# An antibody Fv against a HigB family toxin

The binder covers a helical surface of a HigB family toxin from the Cyanobacteriota/Melainabacteria group, where nonpolar side chains lie among charged ones. All structures and binding outcomes here are computed predictions, with no assay behind them.

Target: MEIINETELHSFAKKHSNARKALANWFDITSAAAWKSFAEVRETFRSADYVKQQVVFDIGGNNIRLISSIDCAAQRVYVLEVMTHADYDRWKA

Starting Fv: VH: EVQLVESGGGLVQPGGSLRLSCAASGFTVSKRHIHWVRQAPGKGLEWVASIHALFFLIYYADSVKGRFTISADTSKNTAYLQMNSLRAEDTAVYYCARGGGAYDTVNTLFYWGQGTLVTVSS VL: DIQMTQSPSSLSASVGDRVTITCRASQSISNYLAWYQQKPGKAPKLLIYSASTLQSGVPSRFSGSRSGTDFTLTISSLQPEDFATYYCQQGYTDYLTFGQGTKVEIK

Co-folded model of the target and the binder:
Amino acid sequence: MEIINETELHSFAKKHSNARKALANWFDITSAAAWKSFAEVRETFRSADYVKQQVVFDIGGNNIRLISSIDCAAQRVYVLEVMTHADYDRWKA
Amino acid sequence: EVQLVESGGGLVQPGGSLRLSCAASGFTVSKRHIHWVRQAPGKGLEWVASIHALFFLIYYADSVKGRFTISADTSKNTAYLQMNSLRAEDTAVYYCARGGGAYDTVNTLFYWGQGTLVTVSS
Amino acid sequence: DIQMTQSPSSLSASVGDRVTITCRASQSISNYLAWYQQKPGKAPKLLIYSASTLQSGVPSRFSGSRSGTDFTLTISSLQPEDFATYYCQQGYTDYLTFGQGTKVEIK
């Protein structure tokens, strides 16, 4: 998959040093993936969720939420926001 | 085509400084794991440092920690190794190398430059 | 720190010989082991990664195997272009370590 808007990843990793390895792992796995459906996303990331027509990844053992839009036809993942678990609870509400 | 080209090697006195460059093409340097590996004349390979600039992941061998600094400049698509307080035992050919693209191959060196020689001598 | 102990340090062999080089890790490294070939004056070249996966463009006479912390590189029928120095390398940790190398010389 081509990952779009990695600036959100970079900014979050700059501010949250404990997130760096987990975000790098997500980025490397996602870059190598060729998902054709949300079912395949869930096969790769078992905790991934489909909320408000977006795919939400649980990263770093439930500490980080990565909100994305995935275009399987274009083979692209758009990073919309990266946030803490607490901030995600407010976003979901 | 992935290519790595090292430059900046030369002769330097003990205690001196030198900056090596690793110019990358065929990929974005900040989105991959970049490694420096050195080889003293007639000796084996020794890992020196690694960087993933996008996520601020930086690691050093104990032998260089505090003296060497690895960095990357995305606008020039180039990684750097700043070497300070150089010693005779730092004399080596310095290679830059790129990790694999998969999570479990990031620390495997798939692409190598041709190396640049650093000689630390009085 | 993970030590990689490679043996032998050197060997002499003839074209057509079966050559075996071993590498032992001081602790478990899973399958995170690579083998490199280096010829004089050249950069190393990746042969095998993930203990047993052959890199693209590497001849099938090269193979790798793992038994616990013991890893083996095998050349089934040595060719003239295979006279080189071979290194193993663990990438399990973010602090990479190499074996000391094995020089394969013509007999």
């Amino acid at each position: 998959m081509e990952i779009i808007n990695e600036t959100e990843l970079h900014s979050f990793a700059k501010k949250h040093s404990n997130a760096r390895k987990a975000l790098a792992n997500w980025f490397d796995i996602t870059s190598a993936a060729a998902w054709k459906s949300f079912a395949e996303v869930r096969e790769t990331f078992r905790s991934a969720d489909y909320v408000k027509q977006q795919v939400v990844f649980d990263i770093g053992g439930n500490n980080i939420r990565l909100i994305s839009s995935i275009d399987c036809a274009a083979q692209r993942v758009y990073v919309l926001e990266v946030m803490t678990h607490a901030d995600y609870d407010r976003w979901k509400a | 085509e992935v290519q790595l080209v090292e430059s900046g090697g030369g002769l330097v006195q003990p205690g001196g400084s030198l900056r090596l460059s690793c110019a990358a093409s065929g990929f974005t340097v900040s989105k991959r794991h970049i490694h420096w590996v050195r080889q003293a004349p007639g000796k084996g390979l020794e890992w020196v440092a690694s960087i993933h600039a996008l996520f601020f992941l930086i690691y050093y061998a104990d032998s260089v920690k505090g003296r060497f600094t690895i960095s990357a400049d995305t606008s020039k698509n180039t990684a750097y190794l700043q070497m300070n307080s150089l010693r005779a035992e730092d004399t080596a050919v310095y290679y830059c190398a790129r990790g694999g693209g998969a999570y479990d191959t990031v620390n495997t060196l798939f692409y190598w430059g041709q190396g640049t020689l650093v000689t630390v001598s009085s | 720190d993970i030590q990689m102990t490679q043996s032998p340090s050197s060997l002499s062999a003839s074209v057509g010989d079966r050559v075996t080089i071993t590498c032992r890790a001081s602790q478990s490294i899973s399958n995170y082991l690579a083998w490199y070939q280096q010829k004089p004056g050249k950069a190393p070249k990746l042969l095998i990664y993930s203990a047993s996966t052959l890199q693209s463009g590497v001849p099938s006479r090269f193979s790798g195997s793992r038994s616990g912390t013991d890893f083996t590189l095998t050349i089934s029928s040595l060719q003239p272009e295979d006279f080189a120095t071979y290194y193993c390398q663990q990438g399990y940790t973010d602090y990479l370590t190499f074996g000391q190398g094995t020089k394969v010389e013509i007999k």

HC and LC mark the binder's heavy and light chains, each numbered sequentially; residues without a chain label are the target's. Each step is compared with the baseline, the best design so far.

## The CDR-H2 tip and the Lys21 edge

Does HC p.Leu54Pro improve complementarity with the target? No, predicted binding worsens greatly. HC Leu54 rests against Glu6, His10 and Phe27, and its backbone hydrogen-bonds to His10. The variant has no reliable placement, perhaps because proline constrains the loop and cannot reproduce leucine's fit.

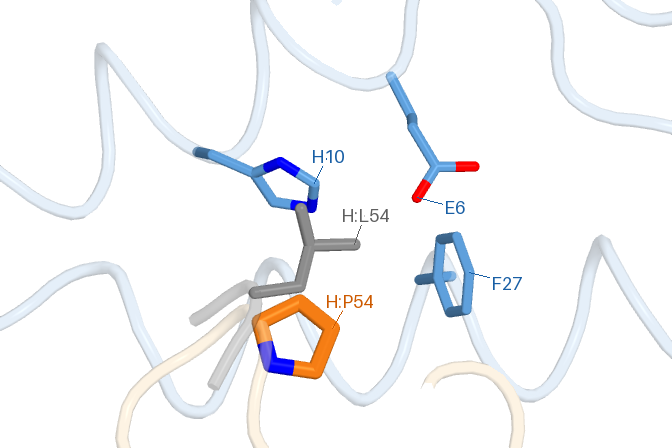
HC p.Leu54Pro beside Glu6, His10 and Phe27, with the old side chain gray, the new orange and target residues blue. Dashes in these pictures mark polar contacts in a single prediction; a bond that most other predictions lack is treated as absent in the text.

Which binds more strongly, HC p.Leu57Trp or the baseline? The baseline, by a wide predicted margin. HC Leu57 lies along Arg20 and Lys21, whose long aliphatic stems suit a nonpolar neighbor. Tryptophan leaves the binding mode uncertain and may be too bulky here.

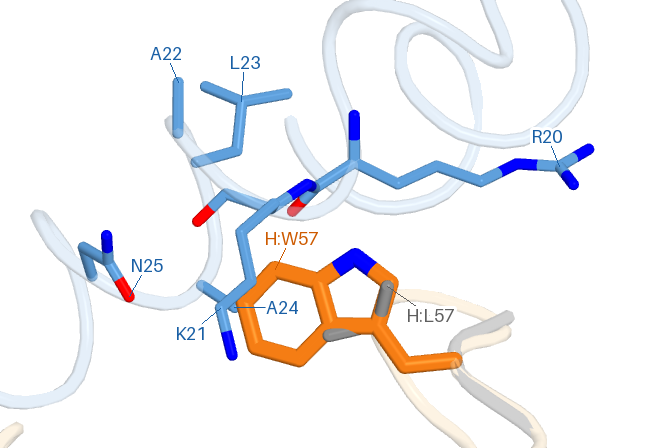
HC p.Leu57Trp overlaid on the baseline pose, near Arg20 through Asn25.

Is there any benefit from HC p.Ala53Gly with LC p.Asp94Glu? None; the pair is a predicted liability. HC residue 53 only grazes His10 either way, while LC Glu94 loses aspartate's salt bridge to Lys21. New contacts with Asp28, a hydrogen bond from HC His33 and packing from HC Val106, do not compensate. Neither swap can be blamed individually.

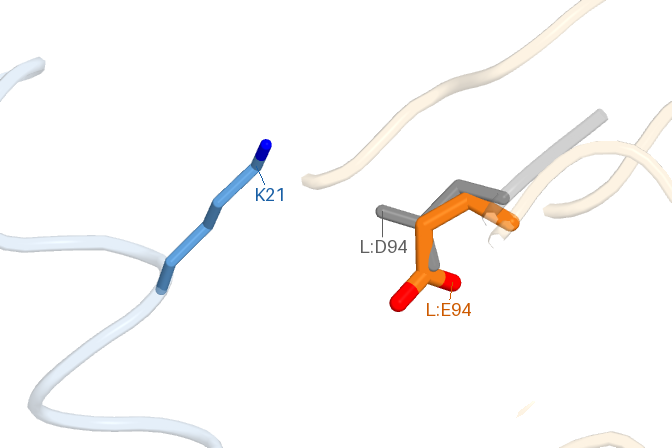
LC p.Asp94Glu with Lys21.

How does HC p.Phe55Lys affect affinity? Predicted affinity falls sharply. HC Phe55 nestles among Leu9, Leu23, Ala24 and Phe27. The variant finds no dependable pose, plausibly because a flexible, charged chain is a poor substitute for a flat ring in this hydrophobic patch.

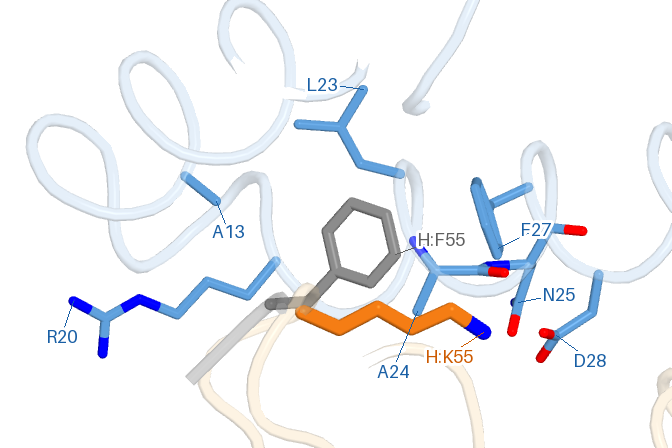
HC p.Phe55Lys overlaid on the baseline pose, near Leu23, Ala24 and Phe27.

Does HC p.Phe56Gln make the binder stickier? No, it is modelled as far less sticky. HC Phe56 spans His10, Ala13, Lys14 and Arg20, where an aromatic face can complement basic side chains. Glutamine lacks that face, which may explain why the complex becomes poorly defined.

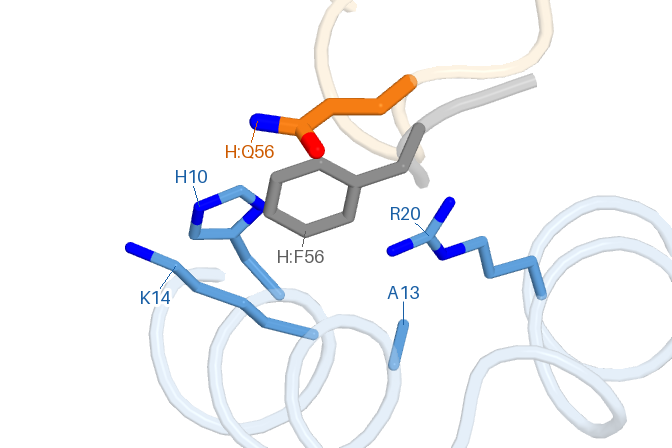
HC p.Phe56Gln with His10, Ala13, Lys14 and Arg20.

Is HC p.Leu54Val with HC p.Phe55Ile better, worse or the same? Predicted binding is worse. HC Val54 keeps Glu6, Phe27 and the backbone hydrogen bond, but stops packing against His10. HC Ile55 retains the hydrophobic patch and adds Arg20. Elsewhere, HC Phe56 loses Ala13, HC His52 meets Phe27, and HC His33 hydrogen-bonds to Asp28. The smaller pair probably fits less snugly, though their effects cannot be separated.

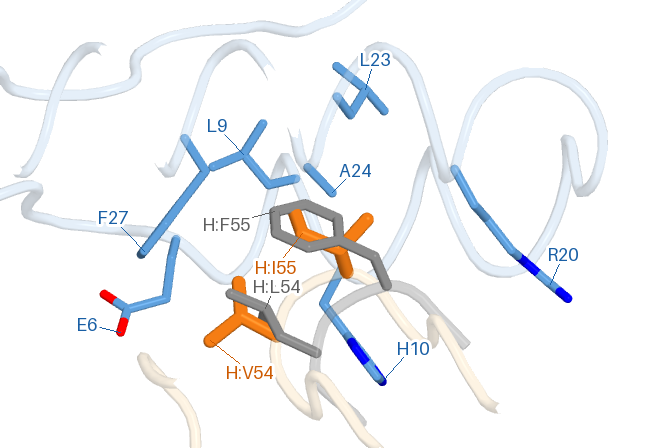
HC p.Leu54Val and HC p.Phe55Ile among Glu6, Leu9, His10, Arg20, Leu23, Ala24 and Phe27.

## Along the CDR-H2 loop

Does HC p.Ile58Thr improve the fit to the target? Yes, predicted binding improves, and this becomes the baseline. Neither side chain touches the target consistently, but HC His33 gains a hydrogen bond to Asp28 and HC Val106 settles against it. The effect seems indirect, and since those contacts also appear in a losing variant, they cannot fully explain it.

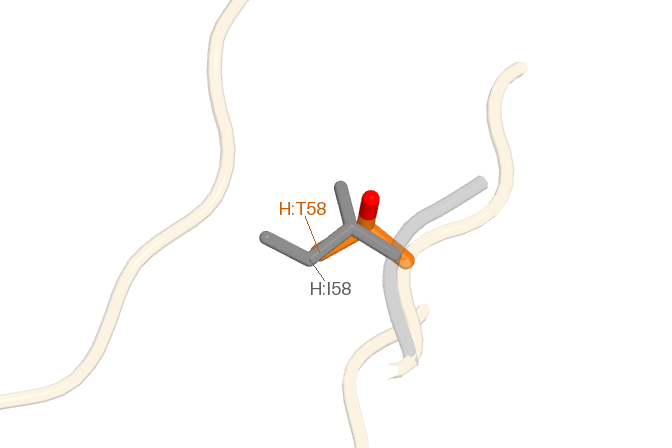
HC p.Ile58Thr, with no target residue close enough to draw.

How does HC p.Leu54Ile rank against the new baseline? The baseline is predicted to bind far more strongly. Leucine's hold on Glu6, His10 and Phe27 gives way to an uncertain pose. Isoleucine is equally large but branches nearer the backbone, as valine does, suggesting that shape matters here.

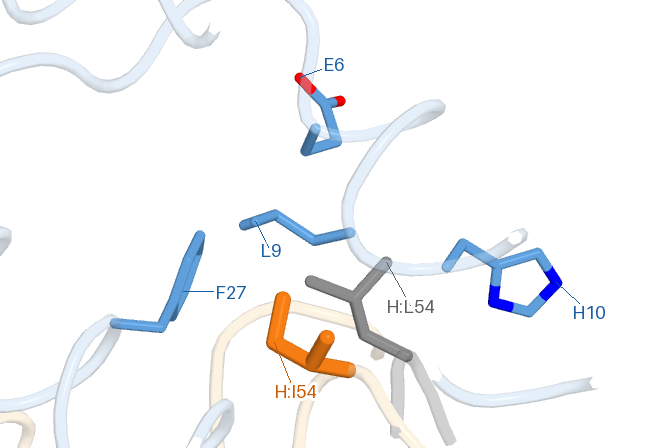
HC p.Leu54Ile overlaid on the baseline pose, near Glu6, Leu9, His10 and Phe27.

Does HC p.Ala53Lys bring any benefit? No, it is a severe predicted liability. HC Ala53 merely brushes His10, yet lysine leaves the binder without a credible placement. A long, charged chain may crowd the loop.

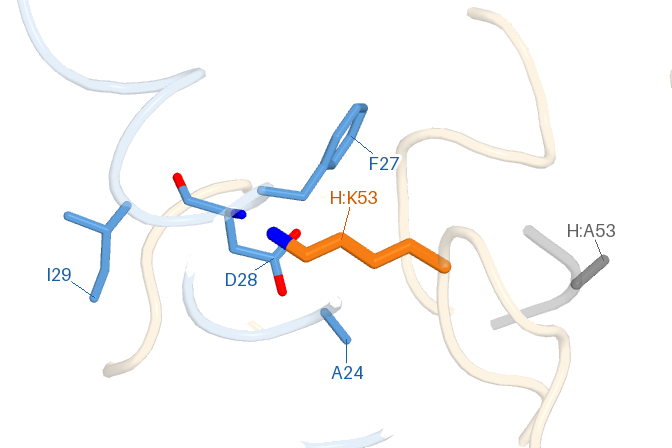
HC p.Ala53Lys overlaid on the baseline pose, near Ala24, Phe27, Asp28 and Ile29.

What does HC p.Ala53Leu do to affinity? Computed affinity drops steeply. Alanine's faint touch on His10 is again replaced by an unreliable pose. Because leucine is neutral, bulk looks a likelier problem than charge.

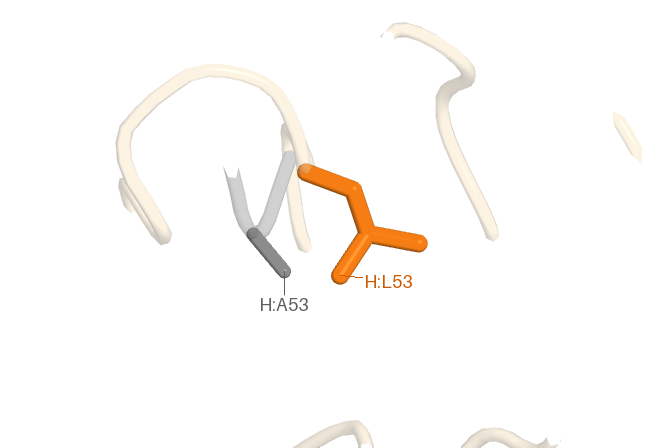
HC p.Ala53Leu overlaid on the baseline pose, with no target residue close enough to draw.

Is the binder stickier with HC p.Phe55Leu? No, it is expected to be much less sticky. No trustworthy pose replaces phenylalanine's contacts with Leu9, Leu23, Ala24 and Phe27, so hydrophobicity alone seems insufficient. The contacts do not explain why the earlier double swap containing HC Ile55 holds its pose.

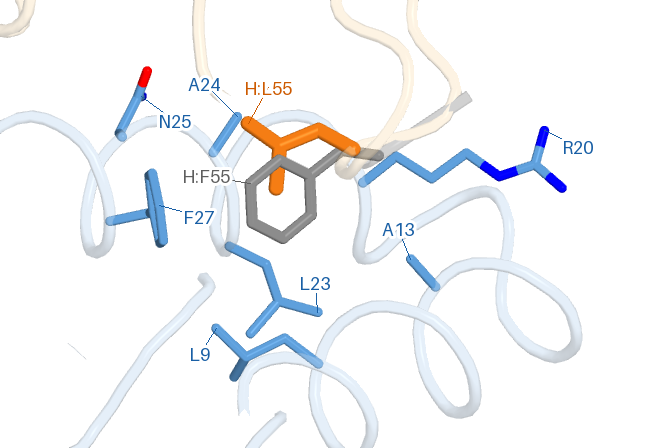
HC p.Phe55Leu overlaid on the baseline pose, near Leu9, Leu23, Ala24 and Phe27.

## Around Asp28

Is HC p.Gly101Trp better, worse or the same for binding? About the same in the prediction, so the baseline stays. This CDR-H3 position only skims Asp28 and Ala32 with either residue; the large ring apparently finds little to grip.

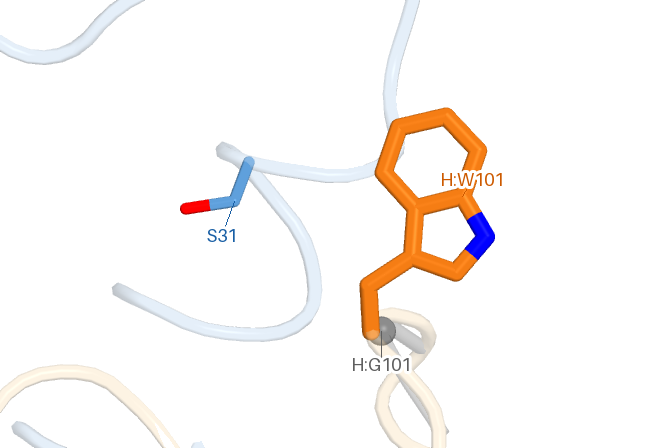
HC p.Gly101Trp with Ser31.

Does HC p.His52Tyr improve complementarity? Yes, modelled binding improves, and the swap joins the baseline. HC His52 hardly reaches Ala24, Phe27 and Asp28, whereas tyrosine presses against Ala24 and Asp28 and hydrogen-bonds to the latter. Its longer reach and hydroxyl, a good partner for a carboxylate, seem to outweigh the loss of the bond from HC His33 to Asp28.

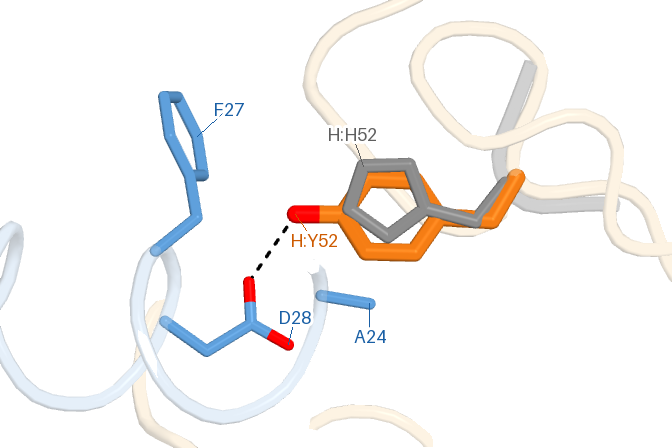
HC p.His52Tyr with Ala24, Phe27 and Asp28.

Which binds more strongly, HC p.Ala102Gly or the baseline? Neither; their predicted binding looks equivalent, and HC Ala102 stays. Both residues make only glancing contact with Asp28 and Ala32, so the methyl group probably contributes little.

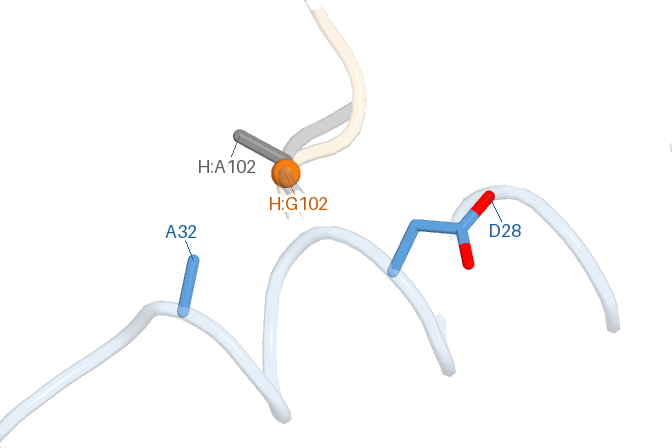
HC p.Ala102Gly with Asp28 and Ala32.

Is there any benefit from HC p.His33Arg with LC p.Tyr32Arg? Yes, a predicted benefit, and both are kept. HC His33 just grazes Asp28, LC Tyr32 has no lasting target contact, and neither arginine establishes one. Meanwhile HC Tyr103 loses Asn25, and LC Asp94 loses its salt bridge to Lys21. The contacts do not explain the gain, and neither swap can be credited alone.

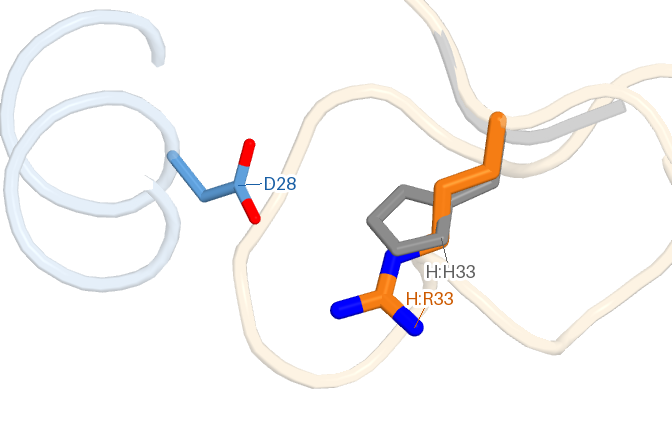
HC p.His33Arg with Asp28.

## The whole interface

The best design carries HC p.Ile58Thr, HC p.His52Tyr, HC p.His33Arg and LC p.Tyr32Arg. It is predicted to bind far better than the starting Fv, with a confidently modelled interface.

Final Fv: VH: EVQLVESGGGLVQPGGSLRLSCAASGFTVSKRRIHWVRQAPGKGLEWVASIYALFFLTYYADSVKGRFTISADTSKNTAYLQMNSLRAEDTAVYYCARGGGAYDTVNTLFYWGQGTLVTVSS VL: DIQMTQSPSSLSASVGDRVTITCRASQSISNRLAWYQQKPGKAPKLLIYSASTLQSGVPSRFSGSRSGTDFTLTISSLQPEDFATYYCQQGYTDYLTFGQGTKVEIK

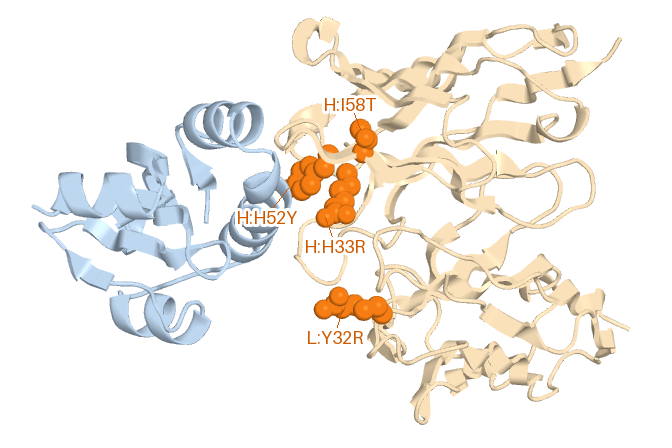
The final complex, with the target pale blue, the binder pale orange and changed side chains as orange spheres.

The predictions favor a nonpolar CDR-H2 tip of precise shape: HC Leu54 against Glu6, His10 and Phe27, HC Phe55 in the hydrophobic patch, HC Phe56 by His10, Ala13, Lys14 and Arg20, and HC Leu57 along Arg20 and Lys21. HC Tyr52 supplies a ring and a hydrogen-bond donor for Asp28. Around them, HC Lys31 forms a salt bridge with Glu6, HC Tyr59 leans on Lys21, and HC Tyr103 and HC Val106 cover Asp28, with HC Tyr103 also reaching Ile29.

Away from direct contact, the predictions favor HC Thr58 and the arginine pair. HC positions 101 and 102 tolerate the swaps tried, and the Lys21 salt bridge appears dispensable in the final design. The changes to avoid are added bulk at HC 53 or 57, proline or β-branching at HC 54, and loss of the aromatic ring at HC 55 or 56.